Changes to a minibinder against an archaeal nucleotidyltransferase domain

The surface covered by the binder had two main parts: a helical face that mixed acidic side chains with aromatic and aliphatic ones, and a strand and loop near the C-terminus that offered backbone for pairing. It belonged to a polymerase beta nucleotidyltransferase domain-containing protein from Archaea.

Target sequence: MNIQGISLSSQNIVENNLITELTVVLRKQFSQSLLAIVLFGSIIKGNFTKTSDIDVIVVCENLIEDWRARDKMIFALTEDIELKYSTPIHMNLVSKDEISHAIESANPLMLEIYDANRIIYDKGNFFSNLIKNFEFNLHKWHATKVEKGFWKIPGLAVIESD

The starting binder, 77 residues long: MKPKKVVIEALKDDTVRIWNDPDDKQPVLVLKFKSPYKQLKFINALIDALKKEGNIDIFKVSSDGLGYPNAKMIEVD

The two are predicted to dock like this:
């Protein structure tokens, strides 16, 4: 039967080990360029199952813009860990400029991350400050969460008339 | 003149669905991208264009892969 006092911790221990290993790999690969590692999605919302992907966004100062090269890098960073833990990792590897553009565009990815996230690594409060800027934008745009997974953002594309 | 509406859905399979109205039964455009990176860049570029056009009431859907409230809608073949 379940081991008393650690039943939730058995799944959490596996997830923590996975996250720890992923963090080591990312810090080794990106070093000073690594700005943030942030979990989101089902693992944070409490509906994570054995078949769920781990959703992560990884922000770096600079990244190669060729999407094929970036996808190959993501695969190389995640494949061994995914196999070891039998858990898919859905990694969003983005540059500083790309995520800044996403918050100015209210990209659906940023809305999902804003809704629920867990910061694993945050160099110099980069991501913490980014979220504060996003929250300011959402207020400026009069954004409302209508229901789970659905936002209305009426102020995003409004031009002030002369 | 009433703002025009647009709904943008980003799905985990790197699909983007675009709707004229959140109450429509079907999207007007379904795009399948080869990577989340291309999906992200496409949506950013689309919104840039909509912001330049102006007078558009943008609805957004943050999605765990299912989309607008009828999350069981079948992708158009």
């Amino acid at each position: 039967m379940n081991i008393q006092g650690i039943s939730l911790s058995s799944q959490n221990i596996v997830e923590n080990n996975l996250i720890t290993e992923l963090t080591v790999v990312l810090r080794k690969q990106f070093s000073q360029s690594l700005l943030a590692i942030v979990l989101f999605g089902s693992i944070i919302k409490g509906n994570f199952t054995k078949t769920s992907d781990i959703d992560v966004i990884v922000v770096c100062e600079n990244l190669i813009e060729d999407w094929r090269a970036r996808d190959k890098m993501i695969f190389a960073l995640t494949e061994d860990i995914e196999l070891k833990y039998s858990t898919p990792i859905h990694m969003n590897l983005v540059s500083k400029d790309e995520i800044s553009h996403a918050i100015e565009s209210a990209n659906p990815l940023m809305l999902e991350i804003y809704d629920a996230n867990r910061i694993i690594y945050d160099k110099g409060n980069f991501f913490s400050n980014l979220i504060k800027n996003f929250e300011f934008n959402l207020h400026k745009w009069h954004a409302t969460k209508v229901e789970k997974g659905f936002w209305k953002i009426p102020g995003l594309a409004v031009i002030e008339s002369d | 003149m009433k703002p025009k509406k647009v709904v943008i859905e980003a799905l985990k399979d790197d699909t983007v669905r675009i709707w004229n109205d959140p109450d429509d039964k079907q999207p007007v455009l379904v795009l399948k991208f080869k990577s989340p990176y291309k999906q992200l860049k496409f949506i950013n570029a689309l919104i840039d264009a909509l912001k330049k056009e102006g007078n558009i009431d943008i609805f957004k859907v943050s999605s765990d892969g299912l989309g607008y409230p009828n999350a069981k809608m079948i992708e158009v073949d």

The binder laid its helix across the target's helical face and ran its fourth strand alongside the target's C-terminal strand. Each step changed the best design so far, called the parent, and was compared with it. Every structure and outcome here was predicted by computation, and none was measured.

Step 1. Y37Q and S62E changed both parts of the interface. In the binder's helix, Tyr37 lay against target Trp67, Arg70 and Glu98, hydrogen bonding to Glu98 and the Glu65 backbone. On the fourth strand, Ser62 touched target Glu112 and paired with the Gly149 backbone. Predicted binding was greatly reduced, and the starting design remained the parent. The binder could not be placed reliably, so there were no new contacts to read. A glutamate beside Glu112 may have been repelled, but the effects of the two changes could not be separated.

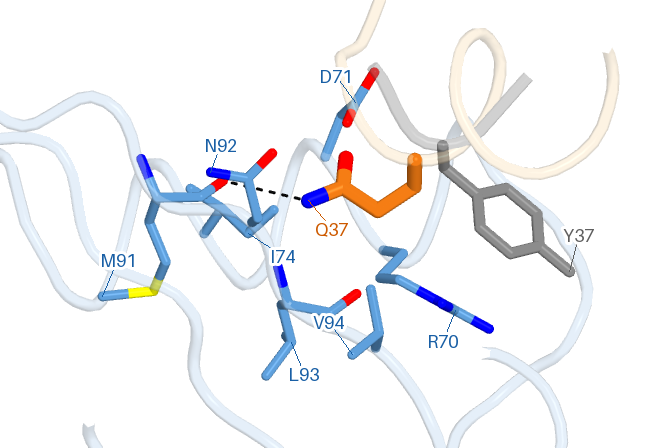
Y37Q near target Arg70, Asp71, Met91 and Asn92, with the old side chain in gray, the new one in orange and target residues in blue. Here and below, any dashes link polar atoms that lie close in one sampled model; a bond that most other predictions lack is treated as absent in the text.

Step 2. L50K and K51S altered neighbours in the binder's helix. Leu50 only grazed target Ala157, while Lys51 hydrogen bonded to the target's Glu104 backbone and rested on Leu156. The pair underperformed badly in silico and gave no dependable binding mode. Serine was probably too short for either role of Lys51, and a charge at position 50 may also have unsettled the binder's own packing.

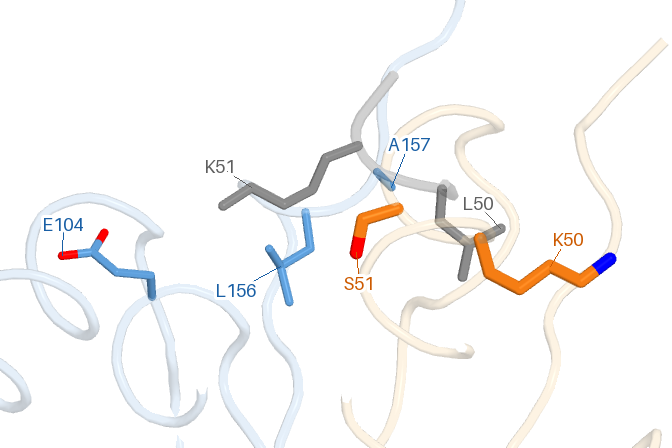
L50K and K51S with target Glu104, Leu156 and Ala157.

Step 3. G54R replaced a binder loop glycine that brushed target Ala157 and Ile159. The modelled interface deteriorated sharply, to the point that the binder's position was uncertain. Glycine can adopt backbone angles that strain other residues, so the turn into the fourth strand may have depended on it. Arginine may also have been too bulky there.

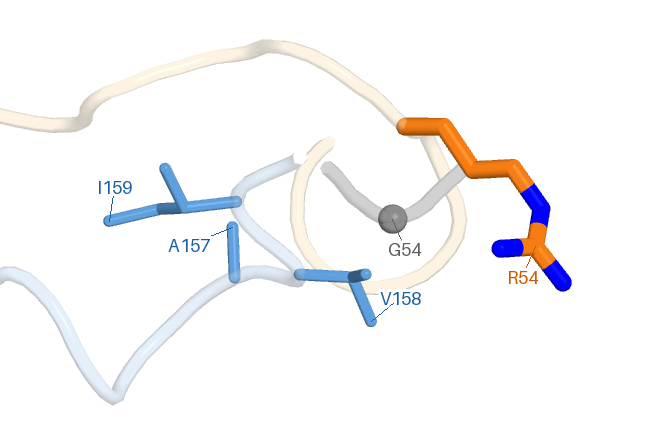
G54R beside target Ala157, Val158 and Ile159.

Step 4. K51M came with S62N. Binder Lys51 had reached the target's Glu104 backbone and Leu156, and Ser62 had met Glu112 and Gly149. Predicted binding was reduced. Met51 kept the Leu156 contact but lost the hydrogen bond, while Asn62 kept its backbone pairing but left Glu112. Binder Phe59 and Lys60 also lost some packing. Methionine seemed to replace only the greasy stem of lysine, although either change could have caused the decline.

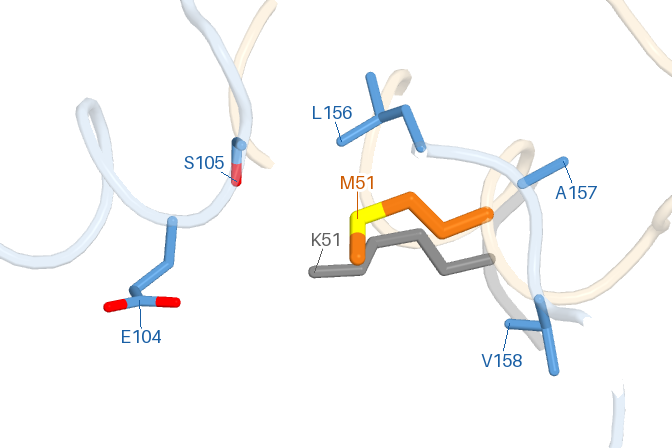
K51M with target Glu104, Ser105 and Leu156.

Step 5. I47L exchanged isomers at a binder helix position that contacted target Ser105 and Leu156. This variant underperformed its parent in silico. Leu47 held only Ser105, and although binder Asp48 gained a hydrogen bond to that serine, Asn55 and Ile58 lost their contacts with target Ala157. The branching of isoleucine probably fitted Leu156 better and helped seat the target loop around it.

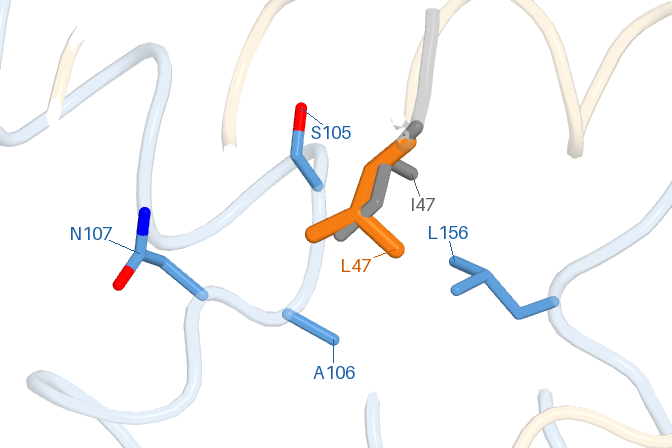
I47L among target Ser105, Ala106, Asn107 and Leu156.

Step 6. K38E and N44M both lay in the binder's helix, where Lys38 rested on target Trp67 and Asn44 touched His101 and hydrogen bonded to Asn107. The modelled interface deteriorated severely, leaving no trustworthy complex. Methionine could not have reproduced the amide's hydrogen bond, and glutamate brought negative charge toward an already acidic face. Either was a plausible cause.

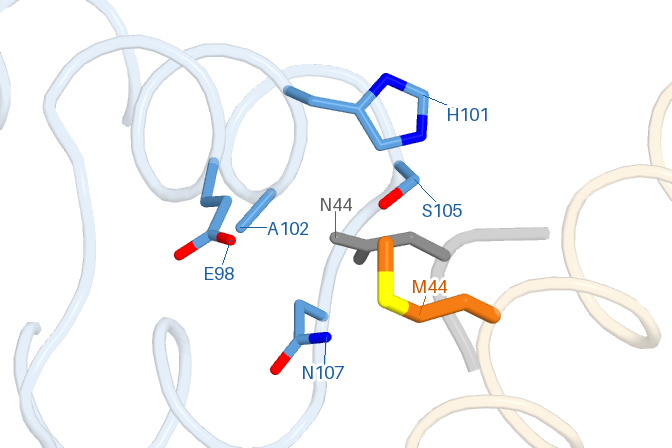
N44M with target Glu98, His101, Ala102 and Asn107.

Step 7. I8L was combined with N44V. Ile8, on the binder's first strand, made slight contact with target Pro108, and Asn44 engaged His101 and Asn107. Predicted binding fell steeply, and again no reliable arrangement emerged. Both hydrophobic replacements for Asn44 had now fared badly, suggesting that its polar amide mattered, though neither was tested alone.

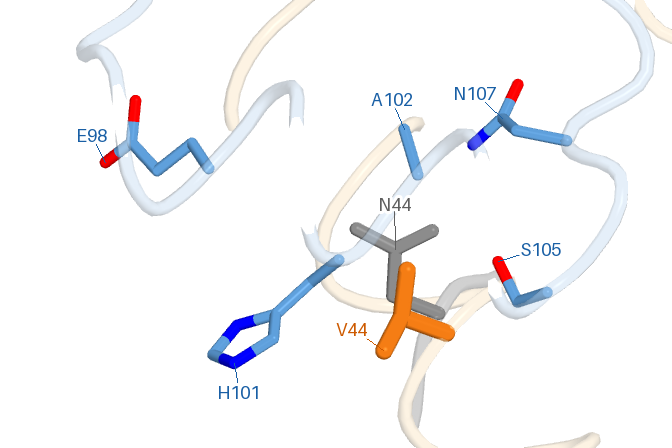
N44V facing target His101, Ser105 and Asn107.

Step 8. K60A shortened a side chain on the binder's fourth strand. Lys60 had extended among target Ala106, Pro108, Leu111 and Ile153, hydrogen bonding to the Ser105 and Ala106 backbones while its own backbone paired with Trp151. The modelled interface improved greatly, and this design became the parent. Ala60 retained just the backbone pairing. Elsewhere, binder Lys12 gained a backbone hydrogen bond to target His90, Asn44 reached Ala102, and Asp48 bonded to Ser105. Despite its contacts, the lysine may have been costly to bury in a largely nonpolar site, and a smaller residue may have let the binder settle better.

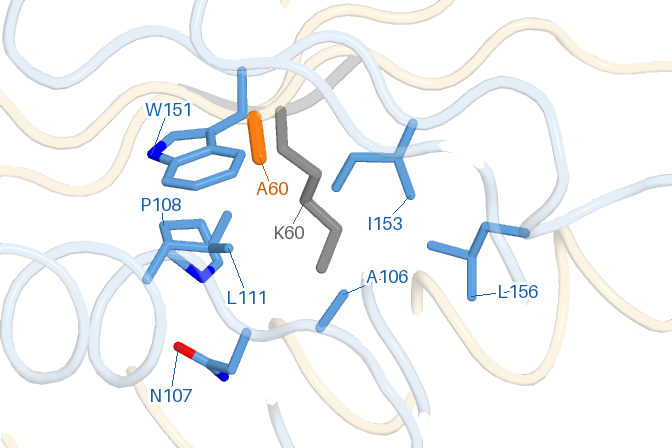
K60A amid target Ala106, Pro108, Leu111, Trp151 and Ile153.

Step 9. Y37Q was paired with A60L. Binder Tyr37 contacted target Trp67, Arg70 and Glu98, and Ala60 paired with the Trp151 backbone. The combination underperformed in silico. Gln37 stayed against Trp67 and Arg70 but exchanged Glu98 for a hydrogen bond to the target's Met91 backbone. Leu60 filled the space among Ala106, Pro108, Leu111 and Ile153, while binder Ser62 lost a hydrogen bond to Glu112. Even uncharged bulk at position 60 may have displaced the strand, although Gln37 could have contributed.

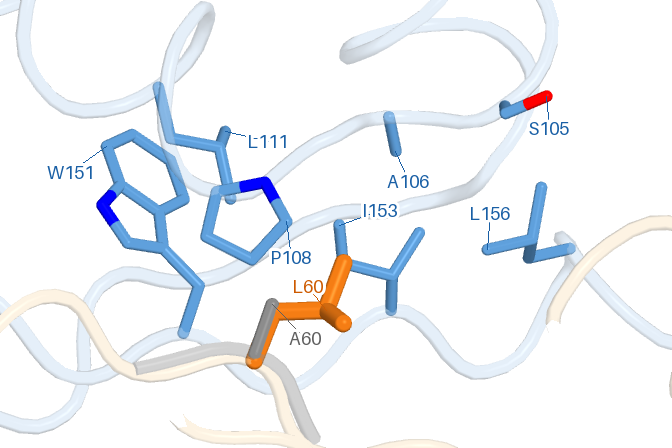
A60L with target Ala106, Pro108, Leu111 and Ile153.

Step 10. D57G removed a side chain from the binder's fourth strand that lightly touched target Lys152 and Pro154. Predicted binding was reduced. Gly57 made no lasting contact, and binder Asp48 lost its hydrogen bond to target Ser105. The contacts explained little here. Glycine may have loosened the strand, or a useful attraction to Lys152 may have gone.

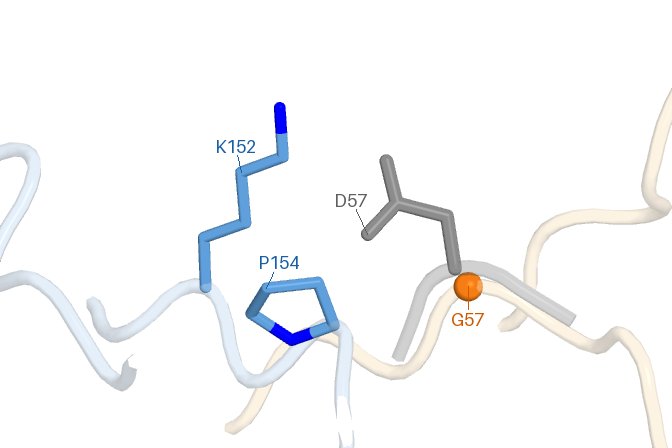
D57G beside target Lys152 and Pro154.

Step 11. Y37Q was tried with F59Y. Binder Tyr37 still sat against target Trp67, Arg70 and Glu98, and Phe59 lay on Phe150 and Lys152. The design outperformed its parent in silico, and both changes were carried forward. Tyr59 preserved the ring's contacts. Gln37 touched Trp67 and Arg70 and bonded to the Glu65 backbone, and binder Lys41 now formed salt bridges with target Glu65 and Glu98. Removing the ring at 37 may have made room for that lysine. Since Y37Q had also appeared in two poorer designs, its value was uncertain apart from its partners.

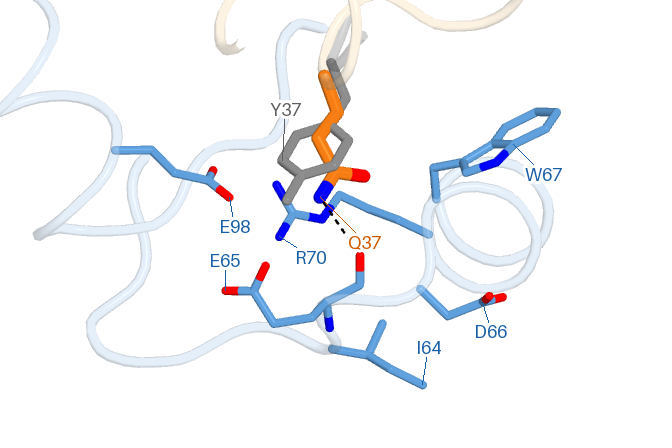
Y37Q with target Glu65, Trp67, Arg70 and Glu98.

Step 12. L40D placed a charge in the binder's helix, where the Leu40 backbone hydrogen bonded to target Asn107. A large drop in predicted binding followed. Asp40 scarcely reached Asn107, binder Gln37 and Lys41 lost their bonds to target Glu65, and Lys12 lost a salt bridge to Glu112. A carboxylate was probably ill suited to a site bordered by target Val94, Leu109 and the acidic Glu98.

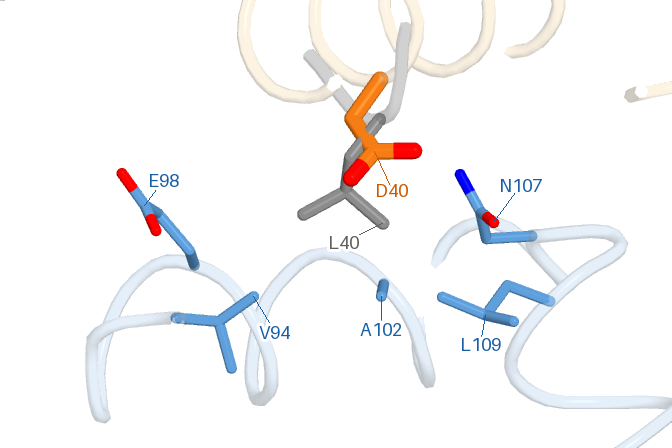
L40D among target Val94, Glu98, Asn107 and Leu109.

Step 13. W19Y and P36S changed residues with little direct hold on the target. Trp19, on the binder's second strand, had no persistent contact, and Pro36, at the start of its helix, skimmed target Asp71, His90, Met91 and Asn92. The modelled interface improved, making this the new parent. Tyr19 likewise stayed clear of the target, and Ser36 only brushed Met91 and Asn92. These contacts did not account for the gain, which may have arisen within the binder's own fold from either change.

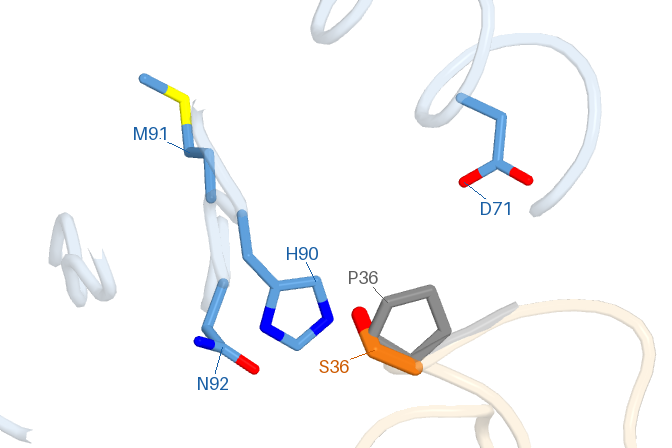
P36S near target Asp71, His90, Met91 and Asn92.

Step 14. Q37E turned an amide into an acid where binder Gln37 touched target Trp67 and Arg70 and bonded to the Glu65 backbone. Predicted binding was reduced. Glu37 made a salt bridge with Arg70 but sat close to Glu98 and gave up Trp67 and the backbone bond. Binder Lys41 also lost its bridge to Glu65. The new ion pair apparently could not offset the nearby negative charge and the loss of a hydrogen bond donor.

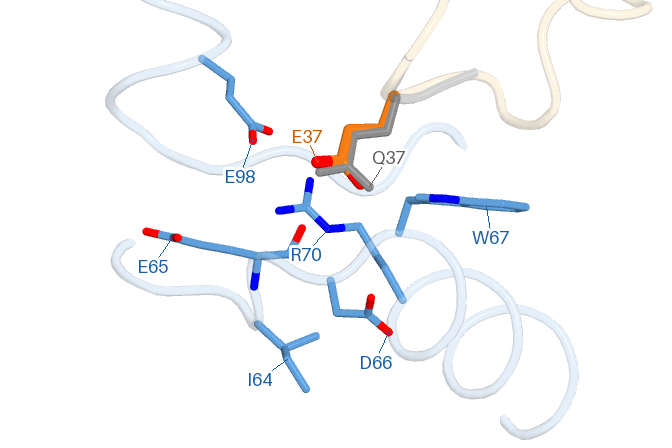
Q37E with target Glu65, Trp67, Arg70 and Glu98.

Step 15. A10Q enlarged a residue on the binder's first strand that contacted target Pro108. Predicted binding was essentially unchanged, and the parent was kept. Gln10 still met Pro108, while the bridge from binder Lys12 to target Glu112 and the bond from Leu40 to Asn107 disappeared. The position seemed to have room for a longer side chain without profiting from it.

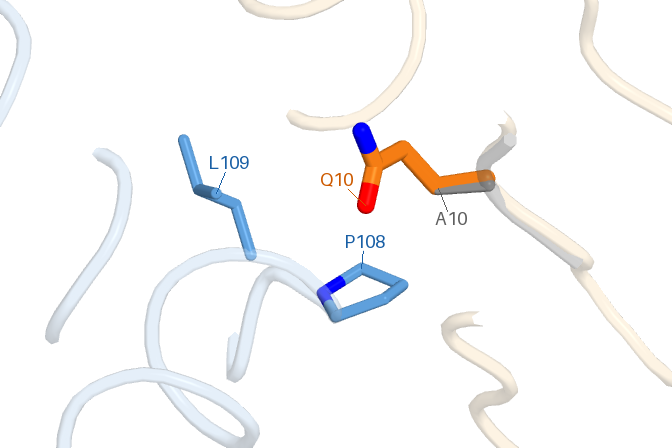
A10Q beside target Pro108 and Leu109.

Step 16. K38L accompanied A60W. Binder Lys38 rested on target Trp67, and Ala60 now touched Pro108 as well as pairing with Trp151. The modelled interface deteriorated markedly. Leu38 kept Trp67, and Trp60 contacted Ala106, Pro108, Leu111 and Ile153 and bonded to the Ala106 backbone. However, binder Asp48 lost its packing with target His101 and its bond to Ser105, and Lys12 lost Glu112. The indole may have wedged the partners apart, consistent with the lysine and leucine results at 60, although K38L could have shared the blame.

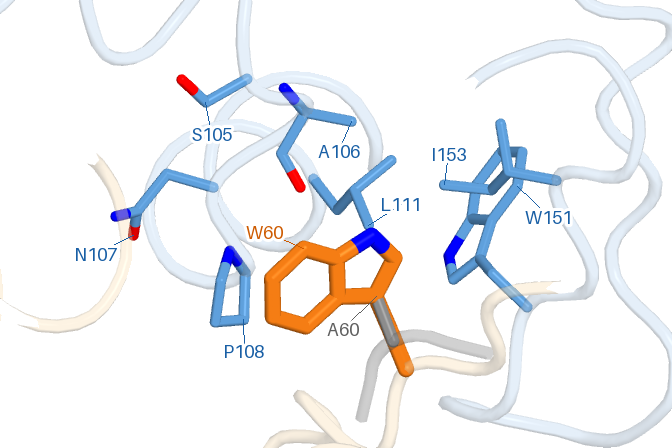
A60W amid target Ala106, Pro108, Leu111, Trp151 and Ile153.

Step 17. S35W and D48T altered a binder loop serine that touched target Trp67 and a helix aspartate that hydrogen bonded to His101 and Ser105. Together they underperformed in silico. Trp35 spread across target Trp67, Arg68 and Asp71, and binder Ser36 bonded to Asp71, but Gln37 switched from the Glu65 backbone to that of Met91. Thr48 kept only the bond to His101. The larger ring may have shifted the start of the helix, or the weaker hold at 48 may have outweighed the added contact.

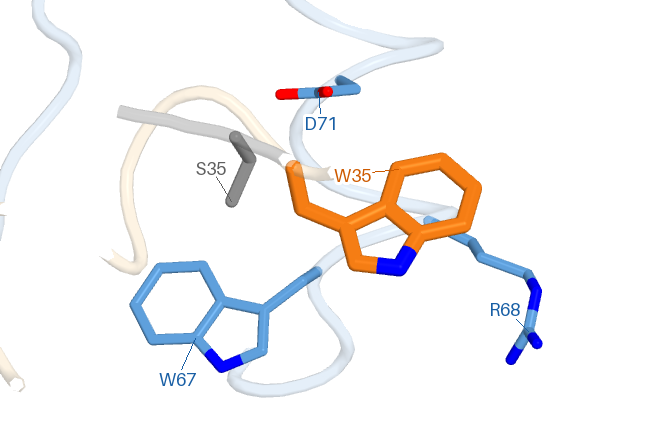
S35W with target Trp67, Arg68 and Asp71.

Step 18. K38G and I43L were both in the binder's helix, where Lys38 lay on target Trp67 and Ile43 touched Asn107 and Pro108. The modelled interface deteriorated. Gly38 had no sustained contact, Leu43 retained only Pro108, and binder Lys41 let go of target Glu98. Glycine's poor helix propensity and the lost packing at both positions were reasonable explanations that this step could not distinguish.

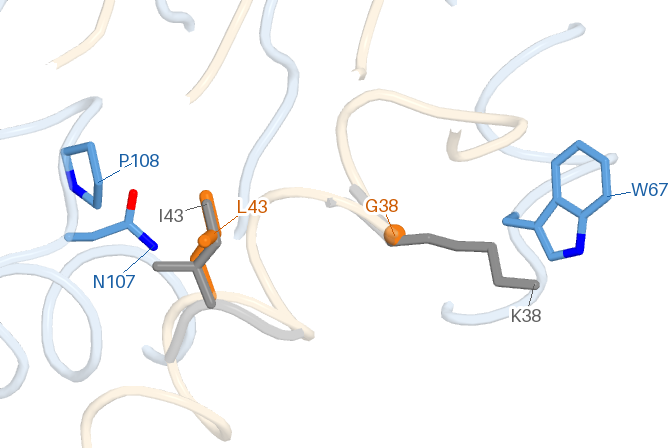
K38G and I43L with target Trp67, Asn107 and Pro108.

Step 19. Y59K and S62D added charges to the binder's fourth strand. Tyr59 lay on target Phe150 and Lys152, while Ser62 touched Pro108, hydrogen bonded to Glu112 and paired with Gly149. The variant fell far below its parent in silico. Lys59 lost Phe150 and sat next to Lys152, and Asp62 sat next to Glu112 without the hydrogen bond. Binder Ile56 also lost its backbone pairing with target Ala157. Each new residue faced a like charge, so repulsion was the likely reason, though neither change was isolated.

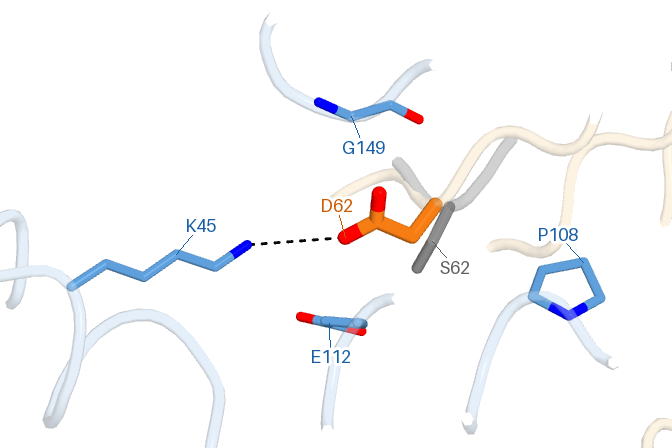
S62D near target Lys45, Pro108, Glu112 and Gly149.

The best design was the one from step 13, carrying W19Y, P36S, Y37Q, F59Y and K60A. It far outperformed the starting design in silico, and its interface was predicted with confidence.

Final binder sequence: MKPKKVVIEALKDDTVRIYNDPDDKQPVLVLKFKSSQKQLKFINALIDALKKEGNIDIYAVSSDGLGYPNAKMIEVD

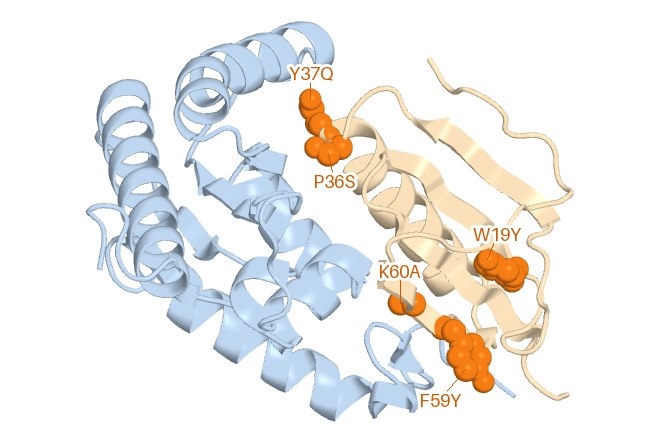
The final complex, with the target in pale blue, the binder in pale orange and the side chains that differ from the start as orange spheres.

Overall, the predictions favored a binder strand whose backbone paired with target Gly149, Trp151, Ile153 and Ala157. The clearest preference was for a small side chain at binder position 60, where alanine fared best although larger residues touched more of the target. Along that strand, the favored designs had an aromatic ring at 59 against target Phe150 and Lys152, serine at 62 beside Glu112, and aspartate at 57, with glycine at 54 in the preceding turn.

In the binder's helix, the predictions favored neutral glutamine over glutamate at 37, with Lys41 bridging target Glu65 and Glu98. They also favored leucine over aspartate at 40, and isoleucine over leucine at 47 against target Leu156. Support was less direct for binder Lys38 on target Trp67, Ile43 on Asn107 and Pro108, and the hydrogen bonds from Asn44 to Asn107, Asp48 to His101 and Ser105, and Lys51 to the Glu104 backbone, because these residues were only changed alongside others. The features to avoid, by these predictions, were bulk at 60, acids near target Glu98 or Glu112, a positive charge against Lys152, and nonpolar replacements for the helix's hydrogen-bonding side chains.